# A minibinder against a PQQ-binding-like beta-propeller repeat protein

## The starting interface

The starting design was a 77-residue minibinder with three helices. Its target was a PQQ-binding-like beta-propeller repeat protein from Gammaproteobacteria, possibly just one domain of it.

Target sequence: MCPGFQSNSRPAPPVVAPIERNGIRYEQDMQSYDHGGDQPGGYLTAIDVKTGERLWMVKVYEVSDQSESGVDSIGIYFKSMALIPGRDALEIEDETGRRFIFDLINKTSDQVSETLIDTLGPIKIPQ

Starting design: SKEDIKKIMELSYGLILEARVFLTKYAKKNGKISSEKALEKATKIFLKERLKEFGLNGVSEKEVKEIVKFIIRKVMQ

Predicted starting complex, target first:
Amino acid sequence: MCPGFQSNSRPAPPVVAPIERNGIRYEQDMQSYDHGGDQPGGYLTAIDVKTGERLWMVKVYEVSDQSESGVDSIGIYFKSMALIPGRDALEIEDETGRRFIFDLINKTSDQVSETLIDTLGPIKIPQ
Amino acid sequence: SKEDIKKIMELSYGLILEARVFLTKYAKKNGKISSEKALEKATKIFLKERLKEFGLNGVSEKEVKEIVKFIIRKVMQ
Repeated sequence: MCPGFQSNSRPAPPVVAPIERNGIRYEQDMQSYDHGGDQPGGYLTAIDVKTGERLWMVKVYEVSDQSESGVDSIGIYFKSMALIPGRDALEIEDETGRRFIFDLINKTSDQVSETLIDTLGPIKIPQ
Repeated sequence: SKEDIKKIMELSYGLILEARVFLTKYAKKNGKISSEKALEKATKIFLKERLKEFGLNGVSEKEVKEIVKFIIRKVMQ
């Protein structure tokens, strides 16, 4: 809160409930810069429920520095997070509507394509 | 088997989500998927791997074909 600096650039991020599974709590890390992060938002952390120990923190997606436009300079946080039934994986949606599958075993993230138009050529699917 | 098909349907949301990721990666590696047969082939590869991972050994080839068509309908929605 410095004189002449305007810092009111966004509303508070959505509250995303942690997920507990097999003694581990998975949650968005809201203190990621204190834990070695390099962007505002997009970090998943795993915490040992019994000890409270942070087991790992992983970047789920890149947050662009859009300083000239200003649109994404304030961060992109999770909008929702849910366990994918039958898998050791999470579905994570960010505030811009991108969806990701995060593999809890390999600690990898893959973005879900919302349309296959660019993946598919001109084909007709029978109904 | 009937029990295996029921379990697949209970897991269908995750399967559809993962199929979208798989097909996108498949097309990046192999070029755009430009025919119904190519789409069915790619989807069948995905499904066979998931059936193996789930331990669902009682799914016939006829059932595989029908599940492939179901997945394709859902990803094309």

Nothing was tested at the bench; all structures and effects on binding came from a model.

Helix 1 lay across the target's strands at E91, I101 and D110, while helix 2 met the target's R87. The loop between these helices, together with helix 3, held the target's C-terminal segment. Throughout, residues numbered 84 and above belong to the target, and lower numbers to the binder. Each mutant was made from the best design so far and compared with it.

## The R87 patch and the edges of the site

The first mutant was E18M/R50W. E18 had formed a salt bridge with the target's R87 and touched I101, while R50 had rested against R87 despite their like charges. The result was a large predicted loss, and the model could not place the binder reliably. Losing the salt bridge was a plausible cause, but either mutation could have contributed.

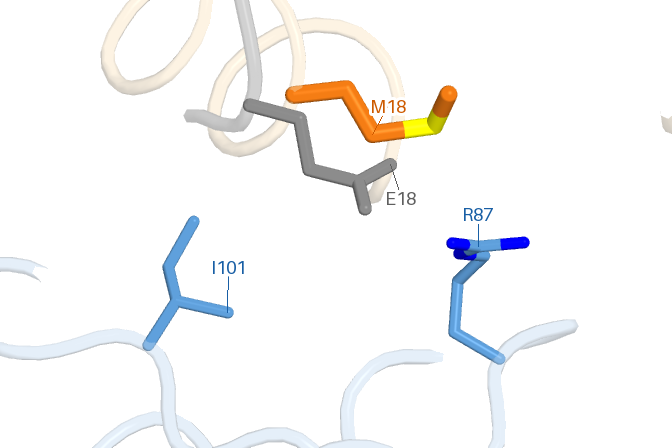
E18M laid onto the earlier design's pose, with the old side chain in gray, the new one in orange and the target's R87 and I101 in blue. In every panel, a dashed line is a polar contact in that particular model; the discussion ignores those that don't recur across predictions.

In L11F/K32L, the leucine being replaced had sat against the target's P85, and the lysine against T119 and L120. This mutant was a poorer predicted binder. F11 reached G86 as well as P85, but L32 kept only T119, and the binder's L39 lost its contact with I123. A looser hold on the C-terminal segment may have outweighed the added contact.

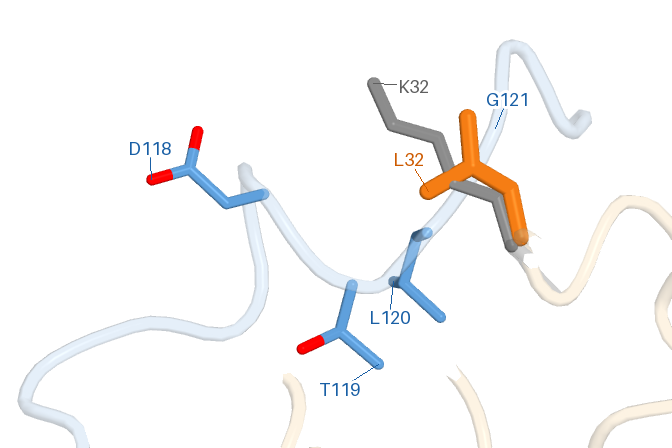
K32L beside the target's D118, T119, L120 and G121.

S35N changed a loop serine that only grazed the target's I123. The prediction was essentially unchanged, and the mutation was not kept. Asparagine grazed I123 too, while K32 slipped off L120. The position seemed peripheral enough to take either small polar residue.

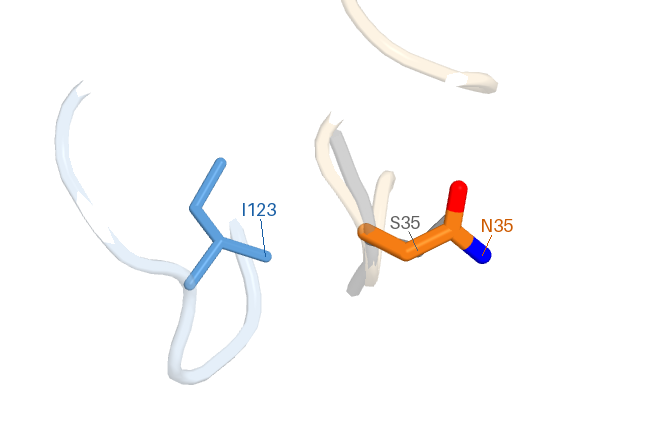
S35N near the target's I123.

## Helix 1 and the target's strands

Next came T24S/K25F. T24 had lightly touched the target's S113, L116 and T119, and K25 had made a salt bridge with D110. The mutant was much less likely to bind, by the model, and had no dependable placement. Phenylalanine could not pair with an aspartate's charge, a likely cost, though its effect was not separated from that of T24S.

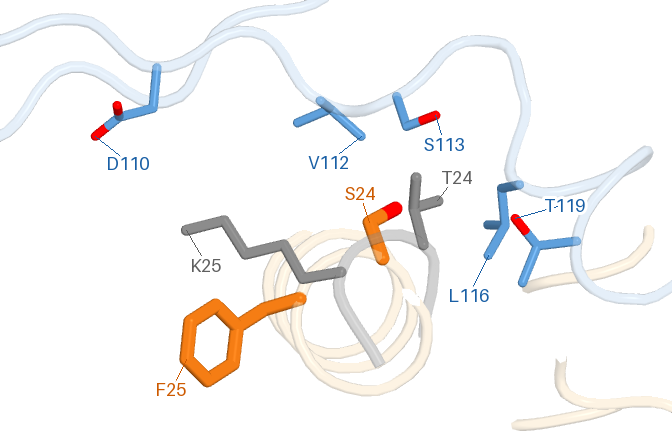
T24S/K25F with the target's D110, V112, S113, L116 and T119.

L17I altered a leucine nestled among the target's E91, I101 and V112. It came out far behind in the prediction, with its position on the target uncertain. Isoleucine is the same size as leucine but branches closer to the backbone, so this site probably depended on shape as well as hydrophobicity.

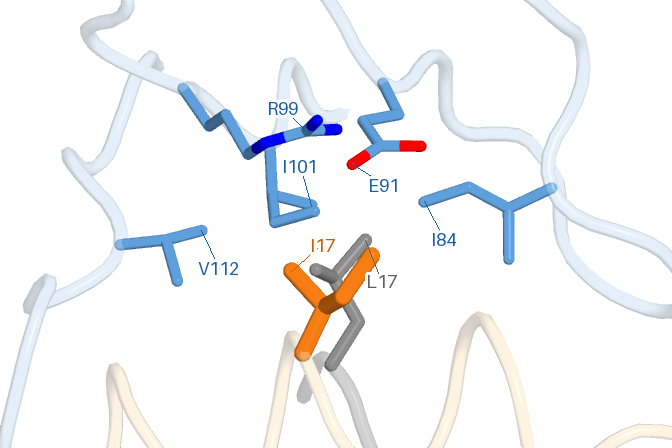
L17I among the target's I84, E91, R99, I101 and V112.

One helical turn along, V21R replaced a valine in contact with the target's I101, D110 and V112. This mutant was expected to be a far weaker binder, and no convincing complex emerged. Although D110 offered an opposite charge, a long, charged arginine probably could not fit where a compact nonpolar group had been.

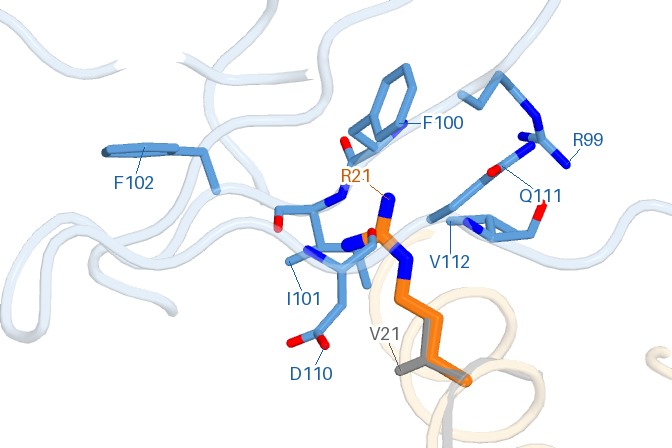
V21R laid onto the earlier design's pose, near the target's I101, D110 and V112.

G14E added a side chain where glycine had just brushed the target's I84. The predicted loss was large, and the model found no trustworthy way to seat the binder. A carboxylate beside the nonpolar I84 and P85 may have had to shed water without gaining a partner.

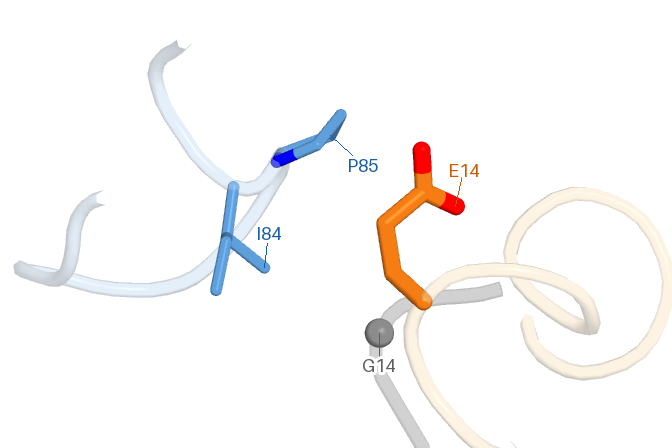
G14E next to the target's I84 and P85.

## The C-terminal segment and the R87 loop

In helix 3, M76F replaced a methionine lying against the target's L120 and I125. It came out ahead in the prediction and became the best design so far. F76 kept those contacts and added L116; nearby, K32 gained G121 while I33 lost L120. The broad, rigid ring probably covered this hydrophobic patch better than flexible methionine.

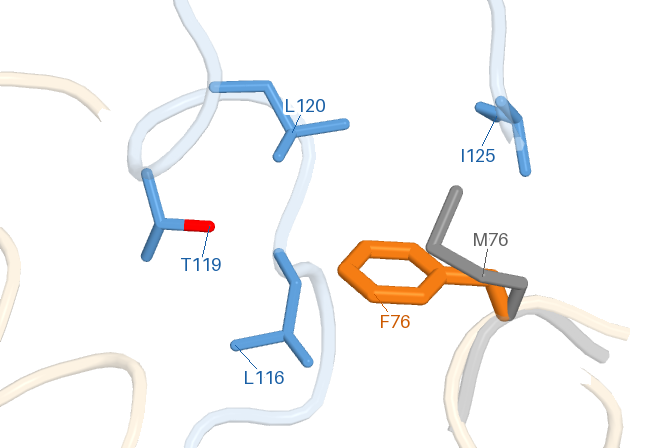
M76F with the target's L116, T119, L120 and I125.

R50A trimmed away the arginine that lay against the target's R87. The mutant was a much poorer predicted binder and could not be positioned with any certainty. Removing a like charge might have seemed helpful, but arginines can stack, and R50 may also have supported the binder's own fold. The contacts alone did not settle the cause.

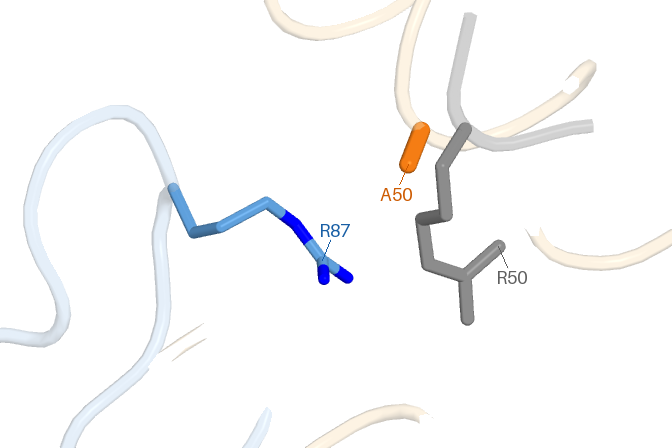
R50A opposite the target's R87.

I33F/F54Y changed separate parts of the interface. The backbone of I33 had hydrogen-bonded to that of the target's T119 and G121, and F54 had leaned on R87. The pair gave a predicted gain, and both mutations were carried forward with M76F.

F33 preserved the backbone bonds and also pressed against T119 and L120, while L23 picked up L116. Y54 only skimmed G86 and R87, and R50 lost its contact with R87. Closer packing on the C-terminal segment was a likely explanation, but neither mutation was tested alone.

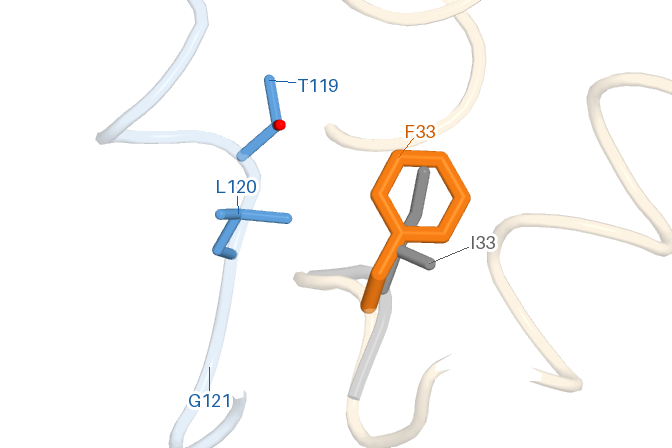
I33F alongside the target's T119, L120 and G121.

T24H replaced a threonine that by now touched and hydrogen-bonded to the target's S113. The mutant was expected to be a much weaker binder. Yet H24 kept the hydrogen bond and added L116, and R50 returned to R87. These contacts did not explain the result, a reminder that added contacts need not improve a design.

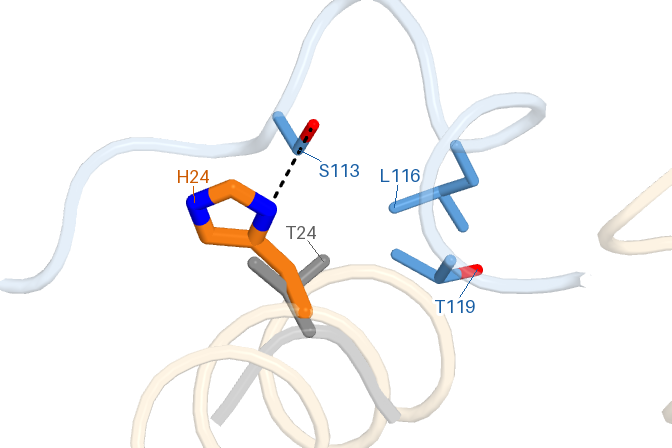
T24H near the target's S113, L116 and T119.

## Around E91, R87 and the flanking patches

Y13F removed the hydroxyl from a tyrosine that rested on the target's E91 and hydrogen-bonded to it. This mutant was less likely to bind, by the model. F13 left E91 and made only glancing contact with R99, although R50 regained R87. A wholly nonpolar ring may have been ill suited to these charged neighbours.

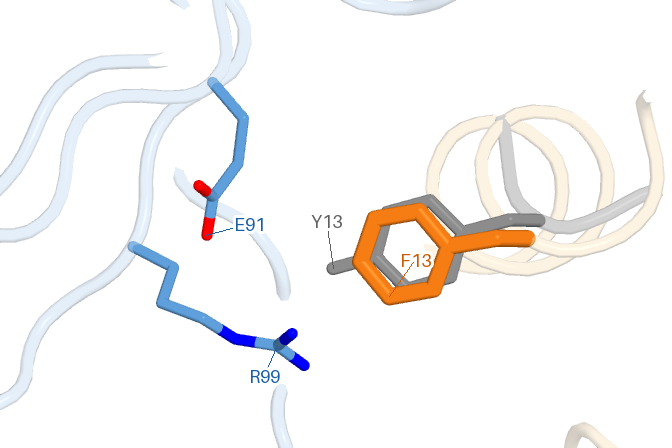
Y13F beside the target's E91 and R99.

Y13D exchanged the same E91-bound tyrosine for a short acidic residue. It came out about level in the prediction and was set aside. D13 had no lasting contact with the target, while R50 and Y54 both settled against R87. The hydrogen bond to E91 therefore appeared dispensable; perhaps aspartate could sit comfortably in water where phenylalanine could not.

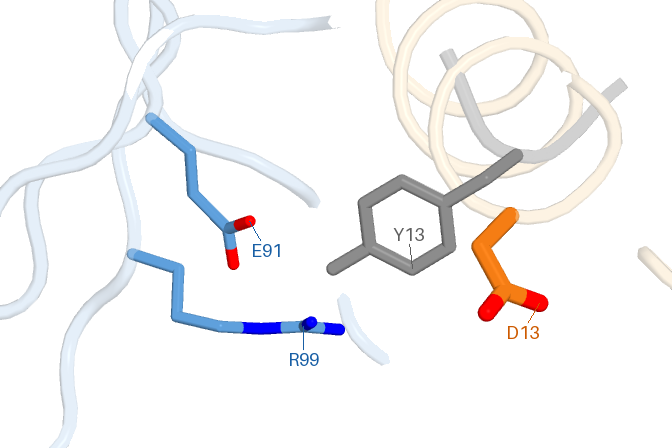
Y13D and the target's E91 and R99.

Y13R/F76M replaced that tyrosine again, along with the phenylalanine now touching the target's L116, L120 and P126. The outcome was a predicted loss. R13 formed a salt bridge with E91 but came close to the positive R99. M76 kept the leucines without P126, L17 lost V112, and R50 regained R87. Undoing the earlier gain at position 76 was the likelier cause, though Y13R could have played a part.

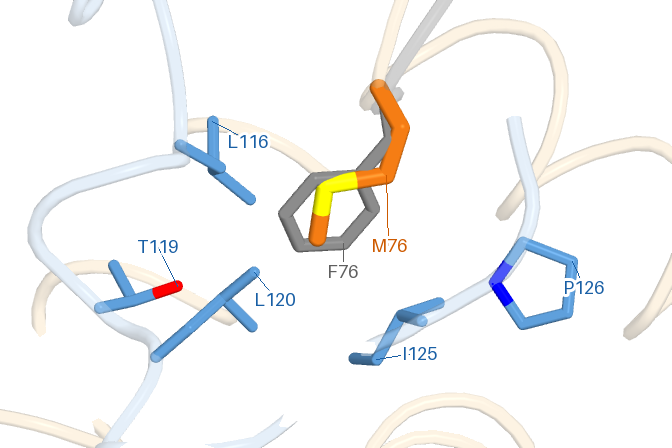
F76M with the target's L116, T119, L120, I125 and P126.

E18K reversed the charge of the glutamate that paired with the target's R87 and touched I101. It fell far behind in the prediction, leaving no credible bound arrangement. Lysine would have both broken the salt bridge and brought another positive charge toward R87.

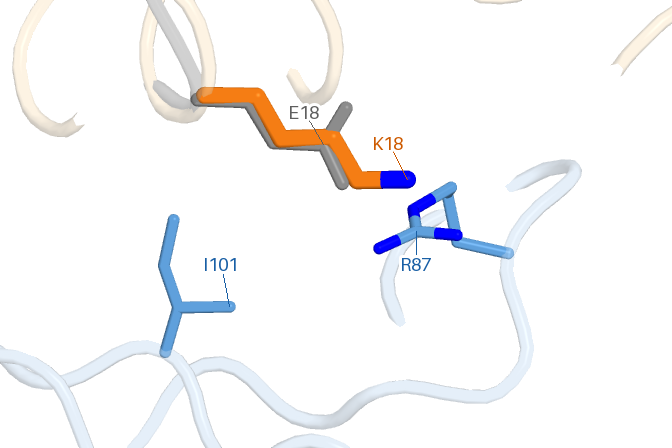
E18K laid onto the earlier design's pose, by the target's R87 and I101.

L39A shortened a helix 2 leucine that now made only faint contact with the target's L120 and P126. The mutant was far less likely to bind, by the model. A39 just brushed I125, and R50 and Y54 both met R87. Such small interface changes did not account for the loss; L39 may have braced the binder's own structure.

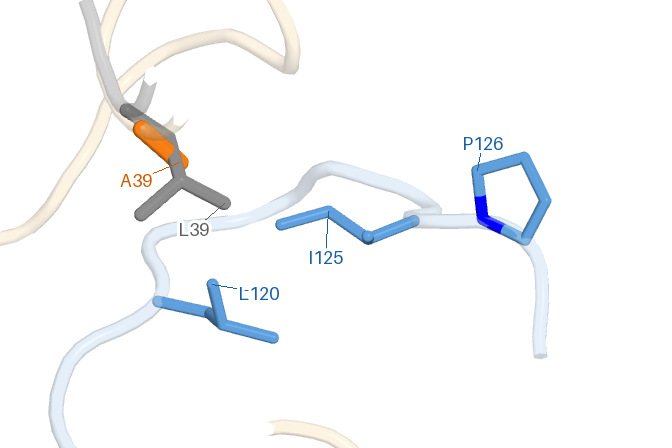
L39A near the target's L120, I125 and P126.

Y13R/E53Q replaced the tyrosine bonded to the target's E91 and a glutamate salt-bridged to R87. Predicted binding stayed about the same, so neither mutation was kept. R13 again paired with E91 close to R99, Q53 scarcely reached R87, and R50 moved back against it. Either both mutations were mild, or the new salt bridge offset the lost one.

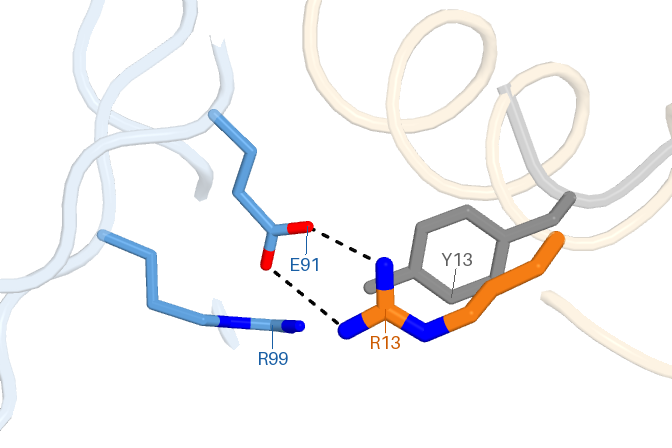
Y13R with the target's E91 and R99.

E18N put a shorter, neutral amide in place of the glutamate that met the target's R87 and I101. This was a far poorer predicted binder, with no reliable position on the target. Since asparagine brought no repelling charge, the result suggested that glutamate's own charge and reach mattered, consistent with E18K and E18M/R50W.

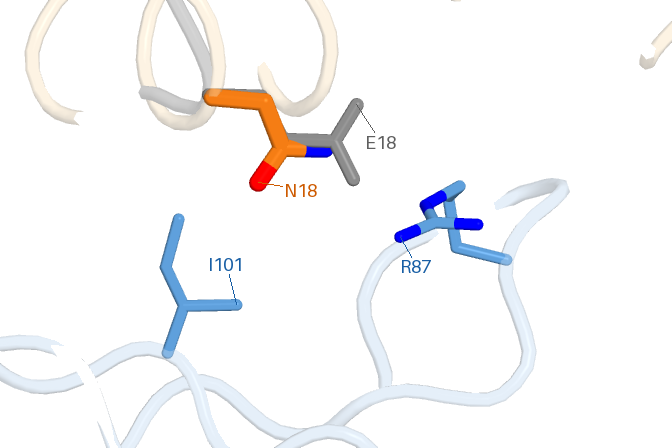
E18N laid onto the earlier design's pose, facing the target's R87 and I101.

G14Y placed an aromatic ring where glycine had only skimmed the target's I84. The mutant was expected to be a stronger binder and was kept. Y14 lay against I84 and P85. Elsewhere L17 gained R99, R50 regained R87 and Y54 met G86, while T24 lost its hydrogen bond to S113. There was evidently room here, so the earlier loss with G14E probably reflected charge more than size.

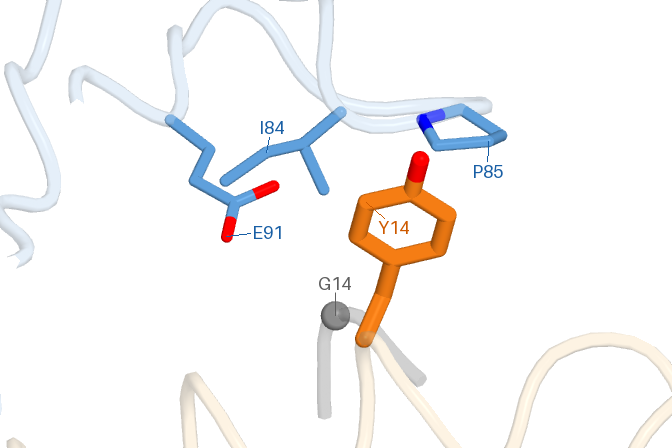
G14Y with the target's I84, P85 and E91.

## The whole interface

The best design overall carried G14Y/I33F/F54Y/M76F. It was a far better predicted binder than the starting design, and the model was confident of its interface.

Final design: SKEDIKKIMELSYYLILEARVFLTKYAKKNGKFSSEKALEKATKIFLKERLKEYGLNGVSEKEVKEIVKFIIRKVFQ

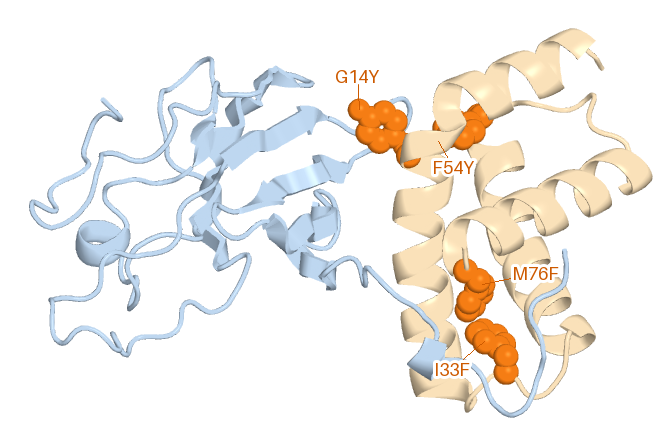
The final complex, with the target in pale blue, the binder in pale orange and the side chains that differ from the start as orange spheres.

The predictions favored a close nonpolar fit at the centre, with the binder's L17 and V21 against the target's I101 and V112. Beside these, they favored glutamate at 18 to pair with R87. K25 also stayed paired with D110, although its value was never isolated.

On the flanks, the predictions favored aromatic rings: Y14 over the target's I84 and P85, and F76 against L116 and L120. F33, which bonded through its backbone to T119 and G121, was favored in combination with Y54. T24, L39 and R50 were best left in place for reasons their contacts did not reveal, while positions 13 and 35 tolerated some polar replacements.

The changes to avoid, by the model, were isoleucine at 17, arginine at 21, glutamate at 14, histidine at 24, phenylalanine at 13, alanine at 39 or 50, and loss of the negative charge at 18.